Researcher: How does an antibody grip a surface crowded with glutamates, arginine and lysine, when covering a charge means taking away its water? That is the problem on the strands and loops of this site, part of a bacterial EfeO-type cupredoxin-like domain-containing protein.

The target sequence is: MRNRFLPLFAALAIVGNVHAATPEAALAIKNHQFEPSELRVPAGQRIKLVVHNQDNTAEEFESHKMNREKVIPGGAKATIYIGPLKPGRYEFFGEYNEATAKGVVIAE

The starting antibody Fv is: VH: QVQLVQSGAEVKKPGSSVKVSCKASGYIFADTRLSWVRQAPGQGLEYLGYIDPEDGSANYNDKFKGRVTITADKSTSTAYMELSSLRSEDTAVYYCARLSSSDTEIFRVVWGQGTMVTVSS VL: DVVMTQSPLSLPVTLGQPASISCRSSQSLQNSEGTNNLYWFQQRPGQSPRRLIYKGSNRDSGVPDRFSGSGSGTDFTLKISRVEAEDVGVYYCMQQYGILITFGQGTKLEIK

Computed backbone of the complex, before any changes:
């Protein structure tokens, strides 16, 4: 069984010459569902969430716990910044397809 | 305490452009889209489009595509709507608004005070 | 685009009597959960619009309970059970199901 962290890079606050990329995570919308439905991110860091809506209809990413909402046109990619999050579970859903478009961000 | 404060009234000639500003306070500007709506005198509300301040992406009502540009400056929490090739029928009050679809108190609907734009020769 | 059609466009009402405003959309506004992405706004003379009803039937905070929303799919109704003088203004339905918002034409409510 593989131990895996999501590939995340901590941002280093070094004045001058070195920049670390904001940790990035990927999410897709397909057939009115989020893939993956469970997304693990490092706690305590701002995360660049890239969402590719592969459906031909719009969807709205929404999370009450993360205080985020964003409409994503069909076929489009959108960037959604989340966190820094305390360790825990943060549910999100698709506003237009709540029954099927569900997921959770796990900050650890 | 959420506020959207718009720039002052403008009088413009046909064929010119107008740029209306909308400064947001009391919430995190990048968290939700910001919409622009206009209302000609004695007429109904007409949607122009929105911007997502996080990444600067905008979507426009096809009626205004090619003439309207919506932008945002995260550093000043200010959105802008520019309408070019003005015509007399563009005379209206222009509103910015946070028209969230969410039902939480954090995403309550907020309207700017409106900016009168008069297009006359 | 989703076309929103209101009826009537002018609504003179006797003070204390009920009022009813209809709104139709060219496409269903109901999501897969049965939630209706239909909103009602009130614009009093000289003011910015104010949301009254969200998601078909839910009153916004501070909206009097004489206002009620009903309907589903493509057909929606705003009712005022007993019109008061402060209810004078223009009422708009609005859809927010997708990328772009569209408004109905507005219904001007006046006391006759």
């Amino acid at each position: 069984m593989r131990n895996r962290f999501l590939p995340l890079f901590a941002a280093l606050a070094i004045v001058g010459n070195v920049h670390a990329a904001t940790p990035e995570a990927a999410l897709a919308i397909k057939n009115h569902q989020f893939e993956p439905s469970e997304l693990r991110v490092p706690a305590g860091q701002r995360i660049k969430l890239v969402v590719h809506n592969q459906d031909n209809t719009a969807e709205e990413f929404e999370s009450h716990k993360m205080n985020r909402e964003k409409v994503i046109p069909g076929g489009a990619k959108a960037t959604i910044y989340i966190g820094p999050l305390k360790p825990g579970r943060y549910e999100f859903f698709g506003e237009y397809n709540e029954a099927t478009a569900k997921g959770v961000v796990i900050a650890e | 305490q959420v506020q959207l404060v718009q720039s002052g009234a403008e009088v413009k000639k046909p064929g010119s452009s107008v740029k209306v500003s909308c400064k947001a306070s009391g919430y995190i500007f990048a968290d939700t889209r910001l919409s622009w709506v206009r209302q000609a005198p004695g007429q109904g509300l007409e949607y122009l489009g929105y911007i997502d301040p996080e990444d600067g992406s905008a979507n426009y009502n096809d009626k205004f595509k090619g003439r309207v540009t919506i932008t945002a400056d995260k550093s000043t929490s200010t959105a802008y709507m520019e309408l070019s090739s003005l015509r007399s029928e563009d005379t209206a009050v222009y509103y910015c608004a946070r028209l969230s679809s969410s039902d939480t108190e954090i995403f309550r609907v907020v309207w700017g005070q409106g900016t009168m734009v008069t297009v006359s020769s | 685009d989703v076309v929103m059609t209101q009826s009537p466009l002018s609504l003179p009402v006797t003070l204390g009597q009920p009022a009813s405003i209809s709104c139709r959309s060219s496409q269903s506004l109901q999501n897969s959960e049965g939630t209706n992405n239909l909103y009602w706004f009130q614009q009093r003379p000289g003011q910015s619009p104010r949301r009254l009803i969200y998601k078909g039937s839910n009153r916004d905070s501070g909206v009097p309970d004489r206002f009620s929303g009903s309907g589903s799919g493509t057909d929606f109704t705003l009712k005022i059970s007993r019109v008061e003088a402060e209810d004078v203004g223009v009422y708009y339905c609005m859809q927010q199901y997708g990328i772009l918002i569209t408004f109905g034409q507005g219904t001007k409510l006046e006391i006759k």

Modeller: All the structures and binding effects here are predicted by computation, and none is measured in a laboratory. HC and LC mark the antibody's heavy and light chains, each numbered sequentially.

Researcher: What does HC T32H, in CDR-H1, do to the starting design?

Modeller: Its predicted effect is negative. The threonine rests against target E69, whereas the histidine candidate has no reliable pose, so its contacts offer no explanation. The starting design stays.

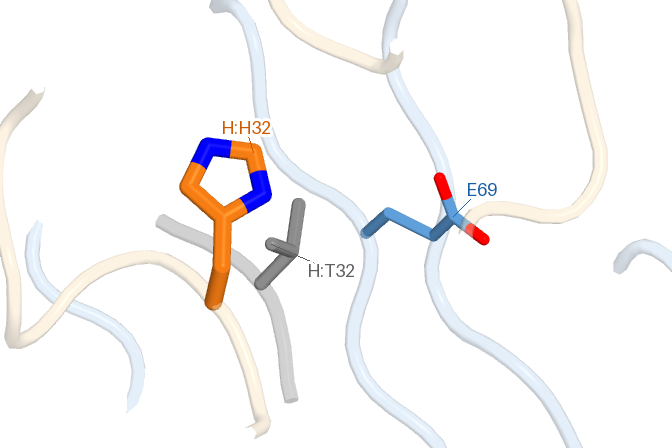
HC T32H beside target E69, with the old side chain gray, the new one orange and the target blue. Throughout, dashed lines are the polar contacts of just the one model drawn; the text goes by what most predictions agree on, which may be fewer bonds.

Researcher: How about HC D52E in CDR-H2 together with HC I106H in CDR-H3?

Modeller: That candidate is inferior by the score and is set aside. Originally HC D52 forms a salt bridge with target K70, and HC I106 lies against target N67. The altered complex is too uncertain to interpret, and neither change can be blamed individually.

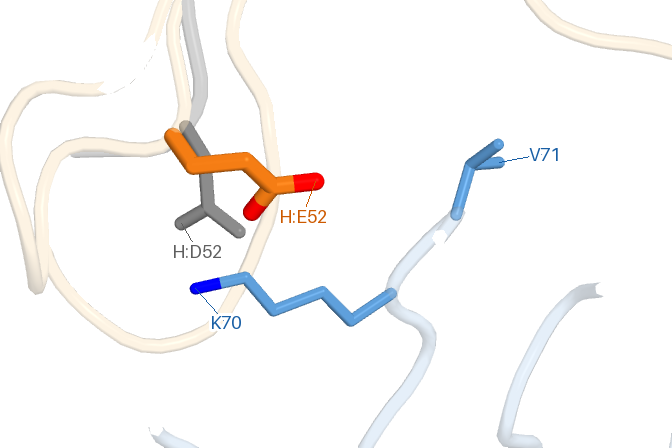
HC D52E with target K70 and V71.

Researcher: And HC T32Y?

Modeller: It is expected to reduce affinity, so threonine stays. A large ring may be hard to fit where threonine meets target E69, but without a dependable pose that is conjecture.

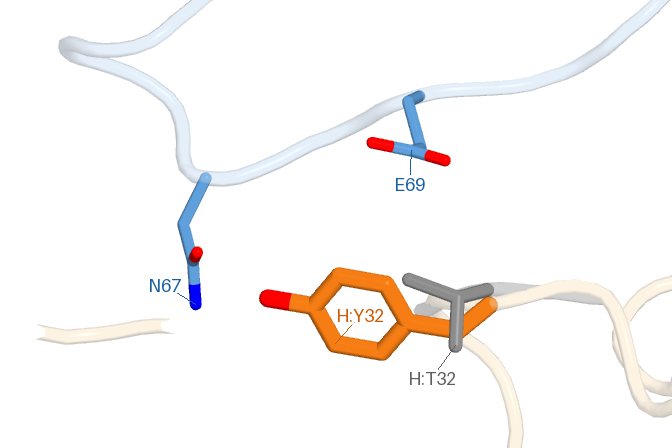
HC T32Y laid onto the earlier design's pose, near target N67 and E69.

Researcher: What happens with LC N37F, in CDR-L1?

Modeller: The predicted effect is strongly positive, making this the best design so far. Asparagine only grazes target E95, while phenylalanine packs against both E95 and Y96. The ring probably fills space beside the target's tyrosine and the nonpolar part of its glutamate. Elsewhere, HC T32 gains a hydrogen bond to target E69, HC S101 gains one to target E95, and LC I99 reaches target V71.

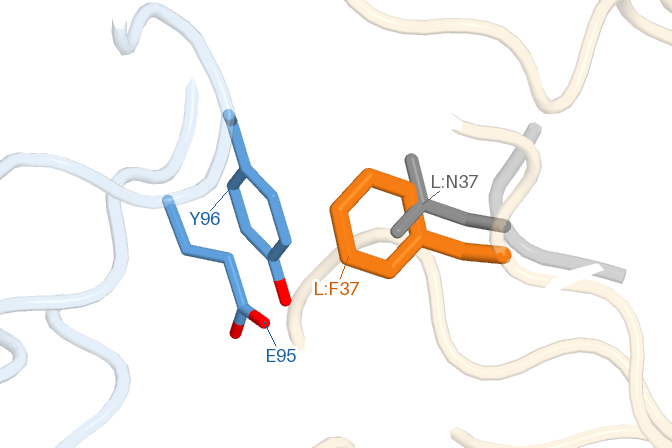
LC N37F with target E95 and Y96.

Researcher: With LC F37 carried forward, what about HC I106R?

Modeller: It is about level by the score, and isoleucine is retained. Both side chains lie against target N67, and arginine adds a hydrogen bond to it. That bond may only repay the cost of displacing water and restraining a flexible side chain.

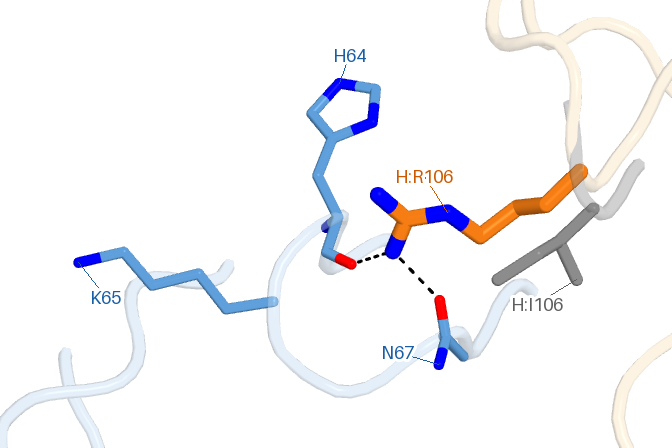
HC I106R near target H64, K65 and N67.

Researcher: Suppose HC Y50F in CDR-H2 comes with HC S102D in CDR-H3?

Modeller: The pair is expected to reduce affinity sharply and is dropped. Beforehand, HC Y50 touches target V71 and HC S102 hydrogen-bonds to target E62. Afterwards there is no trustworthy pose. Aspartate beside glutamate suggests charge repulsion, although the loss of the tyrosine hydroxyl could also matter.

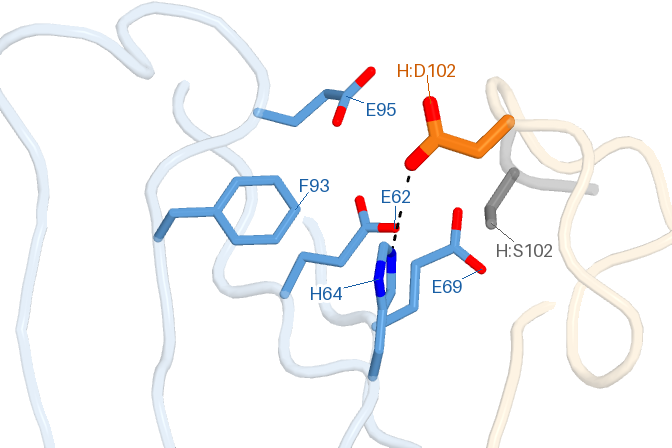
HC S102D among target E62, H64, E69, F93 and E95.

Researcher: How does HC D31Y, in CDR-H1, fare?

Modeller: It is superior by the score and becomes the best design so far. The aspartate only brushes target N67, R68 and E69. Tyrosine packs against N67 and R68, and its backbone hydrogen-bonds to R68 and to the backbone of E69, so the ring may help seat the loop along this strand.

HC E54 also trades a salt bridge with target R46 for one with R68, and bonds to the backbone of target Y81. Against that, hydrogen bonds from HC T32 to target E69 and from LC N31 to target E95 disappear.

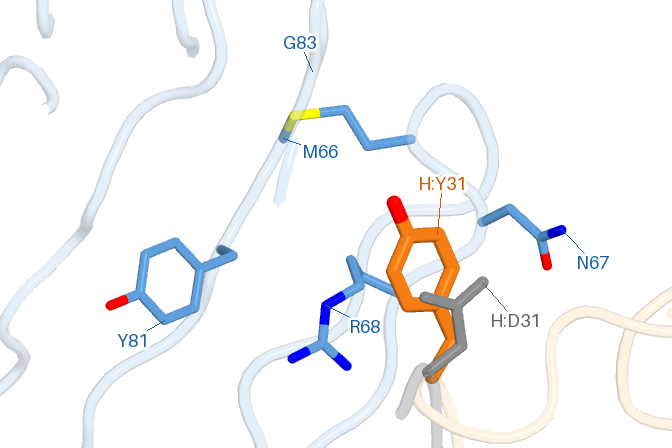
HC D31Y with target M66, N67, R68, Y81 and G83.

Researcher: What of HC S102G combined with LC G98Q, in CDR-L3?

Modeller: The predicted effect is neutral, and neither is kept. HC S102's hydrogen bond to target E62 gives way to a glycine backbone bond to target E95. LC G98's backbone bond to target Y96 goes, and the new glutamine finds no lasting partner, but the backbone of LC Q96 takes over that role. HC Y31 and HC S100 lose hydrogen bonds while HC E54 gains a salt bridge to target K70, so gains and losses plausibly cancel.

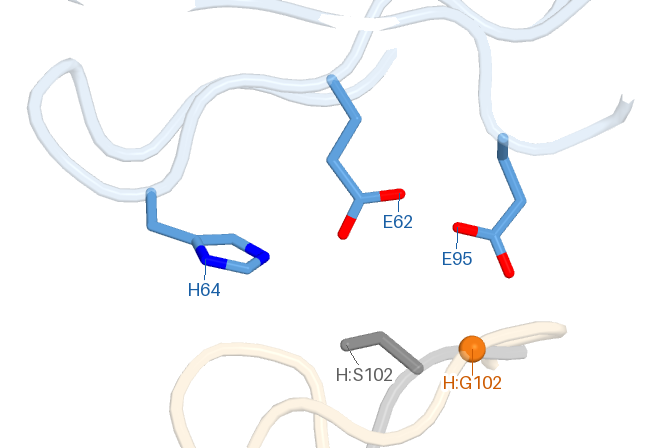
HC S102G near target E62, H64 and E95.

Researcher: What does LC F37L do?

Modeller: It is far inferior by the score, so phenylalanine stays. Leucine still touches target E95 and Y96, which suggests that a branched side chain cannot stand in for a flat ring here. LC N31 and LC S32 gain contacts, but HC Y31 loses its backbone bond to target E69, and packing is lost between HC S101 and target E95 and between HC F107 and target E62.

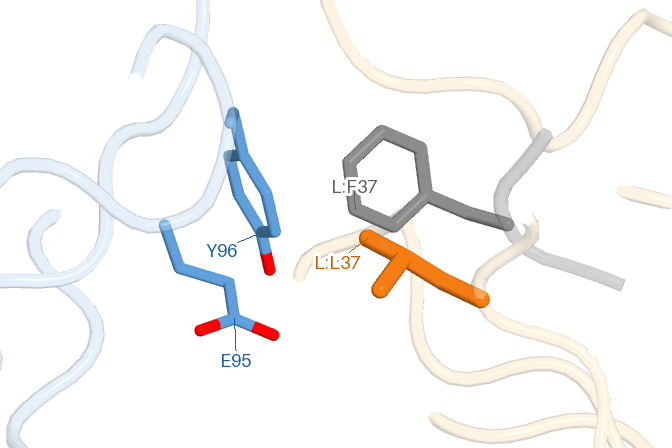
LC F37L with target E95 and Y96.

Researcher: And HC R33N, in CDR-H1?

Modeller: The predicted effect is strongly negative, and arginine remains. Its long side chain lies against target V71, whereas asparagine holds no stable contact, probably for lack of reach. HC Y50 also leaves target V71, and HC E54 swaps its salt bridge from target R68 back to R46. The arginine may therefore help organize its neighbours.

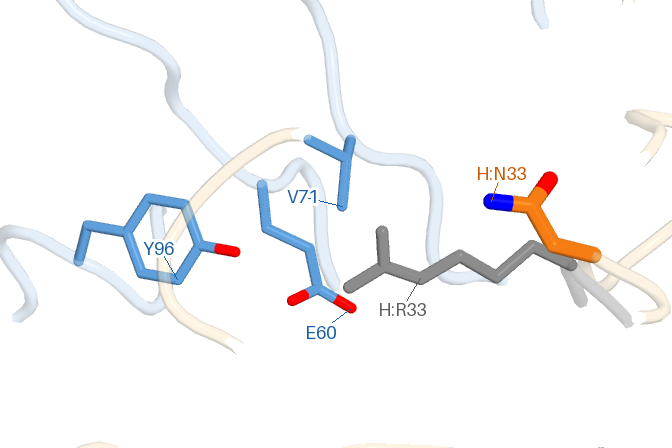
HC R33N with target E60, V71 and Y96.

Researcher: How does LC E33Y, in CDR-L1, compare?

Modeller: Affinity is expected to stay about the same, so the change is not adopted. Both residues touch target N97 and A99. Glutamate hydrogen-bonds to the backbone of target E98 and A99, while tyrosine instead packs against target T100 and bonds to it. That looks like an even exchange.

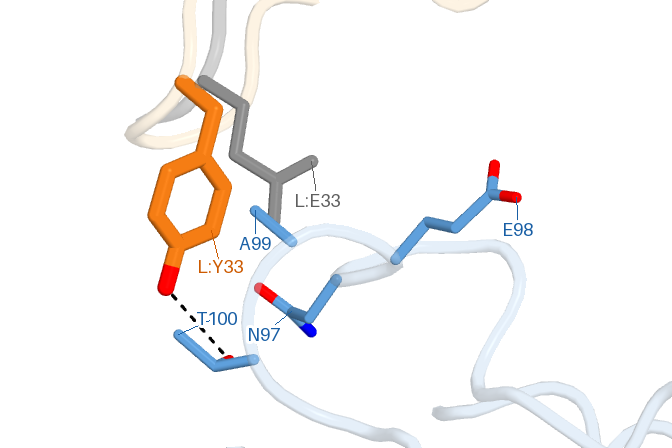
LC E33Y beside target N97, E98, A99 and T100.

Researcher: What about HC T32H together with LC E33D?

Modeller: Together they are expected to enhance affinity, and both enter the best design so far. Histidine keeps threonine's packing against target E69 and adds a hydrogen bond to it. The shorter aspartate keeps the bonds to the backbone of target E98 and A99 but no longer touches N97. HC E54 gains a salt bridge to target K70, while HC Y31 loses its backbone bonds.

HC T32H alone is unfavorable in the starting design, so either its new surroundings suit it better or LC E33D outweighs it. This candidate cannot separate those readings.

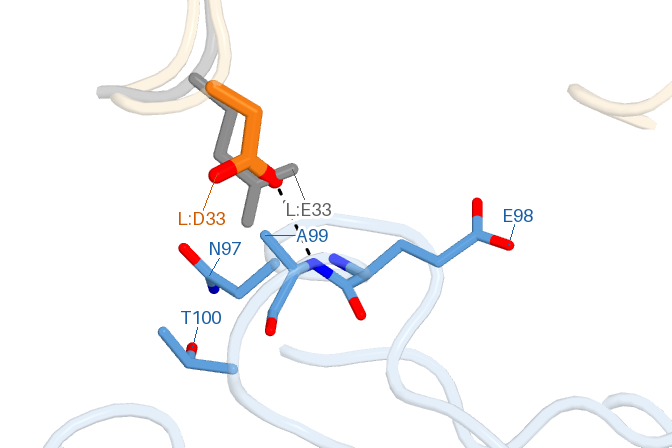
LC E33D beside target N97, E98, A99 and T100.

Researcher: From there, what is the effect of LC F37Y?

Modeller: The predicted effect is negative, and phenylalanine is kept. Tyrosine preserves the packing against target E95 and Y96 and adds a hydrogen bond to the backbone of E95, so the contacts do not explain the decline. Perhaps burying the hydroxyl costs more than the bond returns.

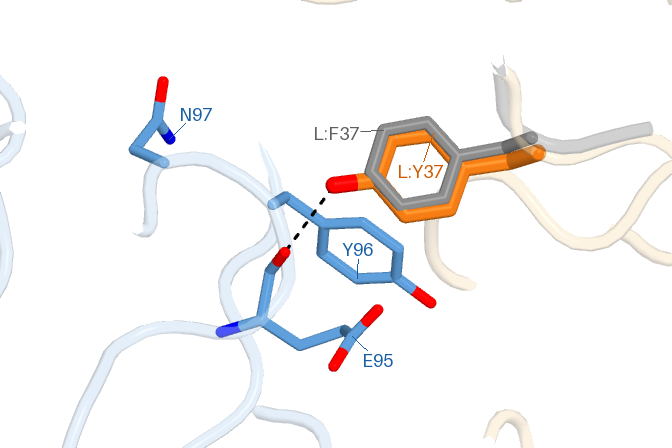
LC F37Y with target E95, Y96 and N97.

Researcher: And HC S100G, in CDR-H3?

Modeller: By the score it is essentially unchanged, so serine stays. In this design the serine only skims target E69, and glycine has no persistent contact, so there seems little to lose.

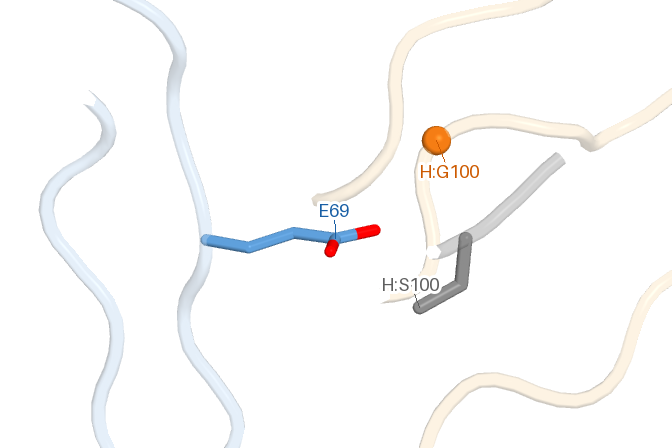
HC S100G near target E69.

Researcher: How do LC G98L and LC I99W fare together in CDR-L3?

Modeller: They are expected to reduce affinity and are left out. Glycine's backbone bonds to target Y96, and isoleucine sits on the nonpolar patch of target A58, V71 and P73. Neither replacement keeps a steady hold, and HC Y50 loses target V71 too. The added bulk may not fit, though either change could be responsible.

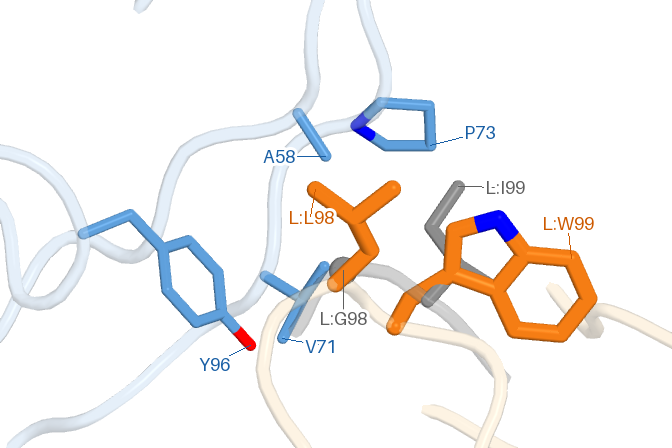
LC I99W and LC G98L with target A58, V71, P73 and Y96.

Researcher: What about HC Y31D with HC D52E?

Modeller: That candidate is much inferior by the score and is not carried forward. Aspartate at HC 31 touches target R68 and bonds to it through the backbone, but gives up tyrosine's contact with target N67. Glutamate at HC 52 touches target K70 without aspartate's salt bridge, a reminder that equal charge does not ensure equal geometry. HC H32 also loses target E69, and HC Y50 loses target V71. Both changes may contribute.

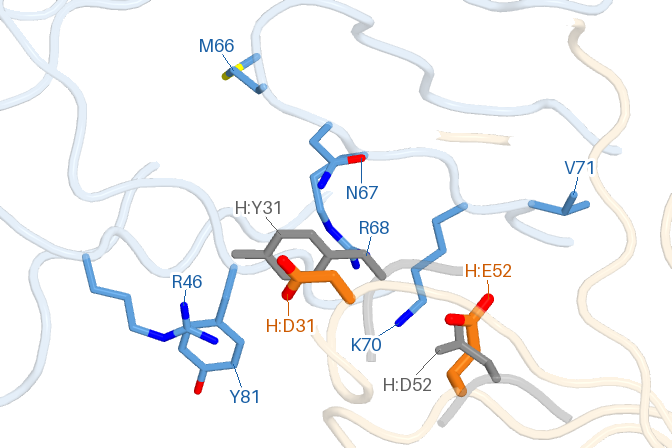
HC Y31D and HC D52E among target R46, M66, N67, R68, K70, V71 and Y81.

Researcher: What does HC F107H do in CDR-H3?

Modeller: Its predicted effect is neutral, so phenylalanine remains. That ring spreads across target E62, H64, N67, R68 and E69. Histidine packs only against E69 but hydrogen-bonds to E62, which may compensate for the narrower contact.

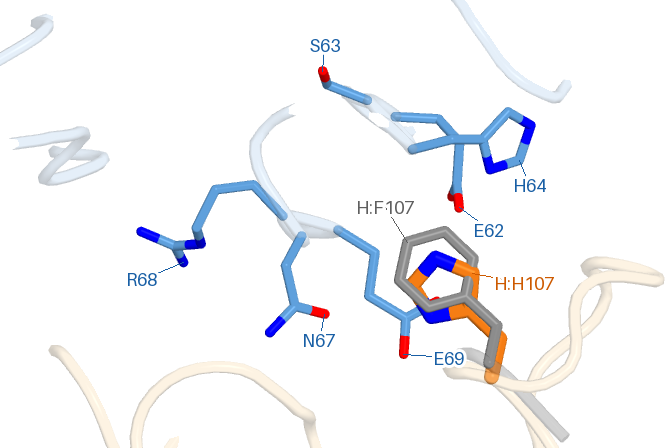
HC F107H with target E62, S63, H64, N67, R68 and E69.

Researcher: Which design is best overall?

Modeller: The one carrying HC D31Y, HC T32H, LC E33D and LC N37F. It is far superior to the start by the score, and its interface is predicted with confidence.

Its sequence is: VH: QVQLVQSGAEVKKPGSSVKVSCKASGYIFAYHRLSWVRQAPGQGLEYLGYIDPEDGSANYNDKFKGRVTITADKSTSTAYMELSSLRSEDTAVYYCARLSSSDTEIFRVVWGQGTMVTVSS VL: DVVMTQSPLSLPVTLGQPASISCRSSQSLQNSDGTNFLYWFQQRPGQSPRRLIYKGSNRDSGVPDRFSGSGSGTDFTLKISRVEAEDVGVYYCMQQYGILITFGQGTKLEIK

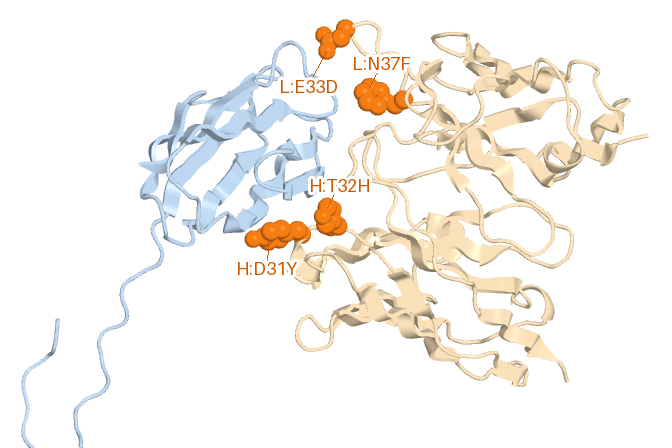
The whole final complex, with the target pale blue, the binder pale orange and the side chains that differ from the start as orange spheres.

Researcher: So what does this target want from a binder?

Modeller: The predictions favor aromatic packing amid the charges: phenylalanine at LC 37 against target E95 and Y96, and tyrosine at HC 31 against target N67 and R68. They also favor the long HC R33, which touches target V71 and, in the final model, forms a salt bridge with target E60. HC H32 and LC D33 are supported as a pair, bonding to target E69 and to the backbone of target E98 and A99 respectively.

In the final model, acidic HC D52, E54 and D55 surround target K70, LC K55 pairs with target E95, and LC I99 covers the nonpolar patch, though no single change isolates their worth. HC 100, 106 and 107 each tolerate an alternative.

The predictions argue against leucine or tyrosine at LC 37, asparagine at HC 33 and, in the starting design, a lone histidine or tyrosine at HC 32. On the weaker evidence of paired changes, they also disfavor lengthening HC D52, placing an acid at HC 102 beside target E62, and enlarging LC 98 and 99 together.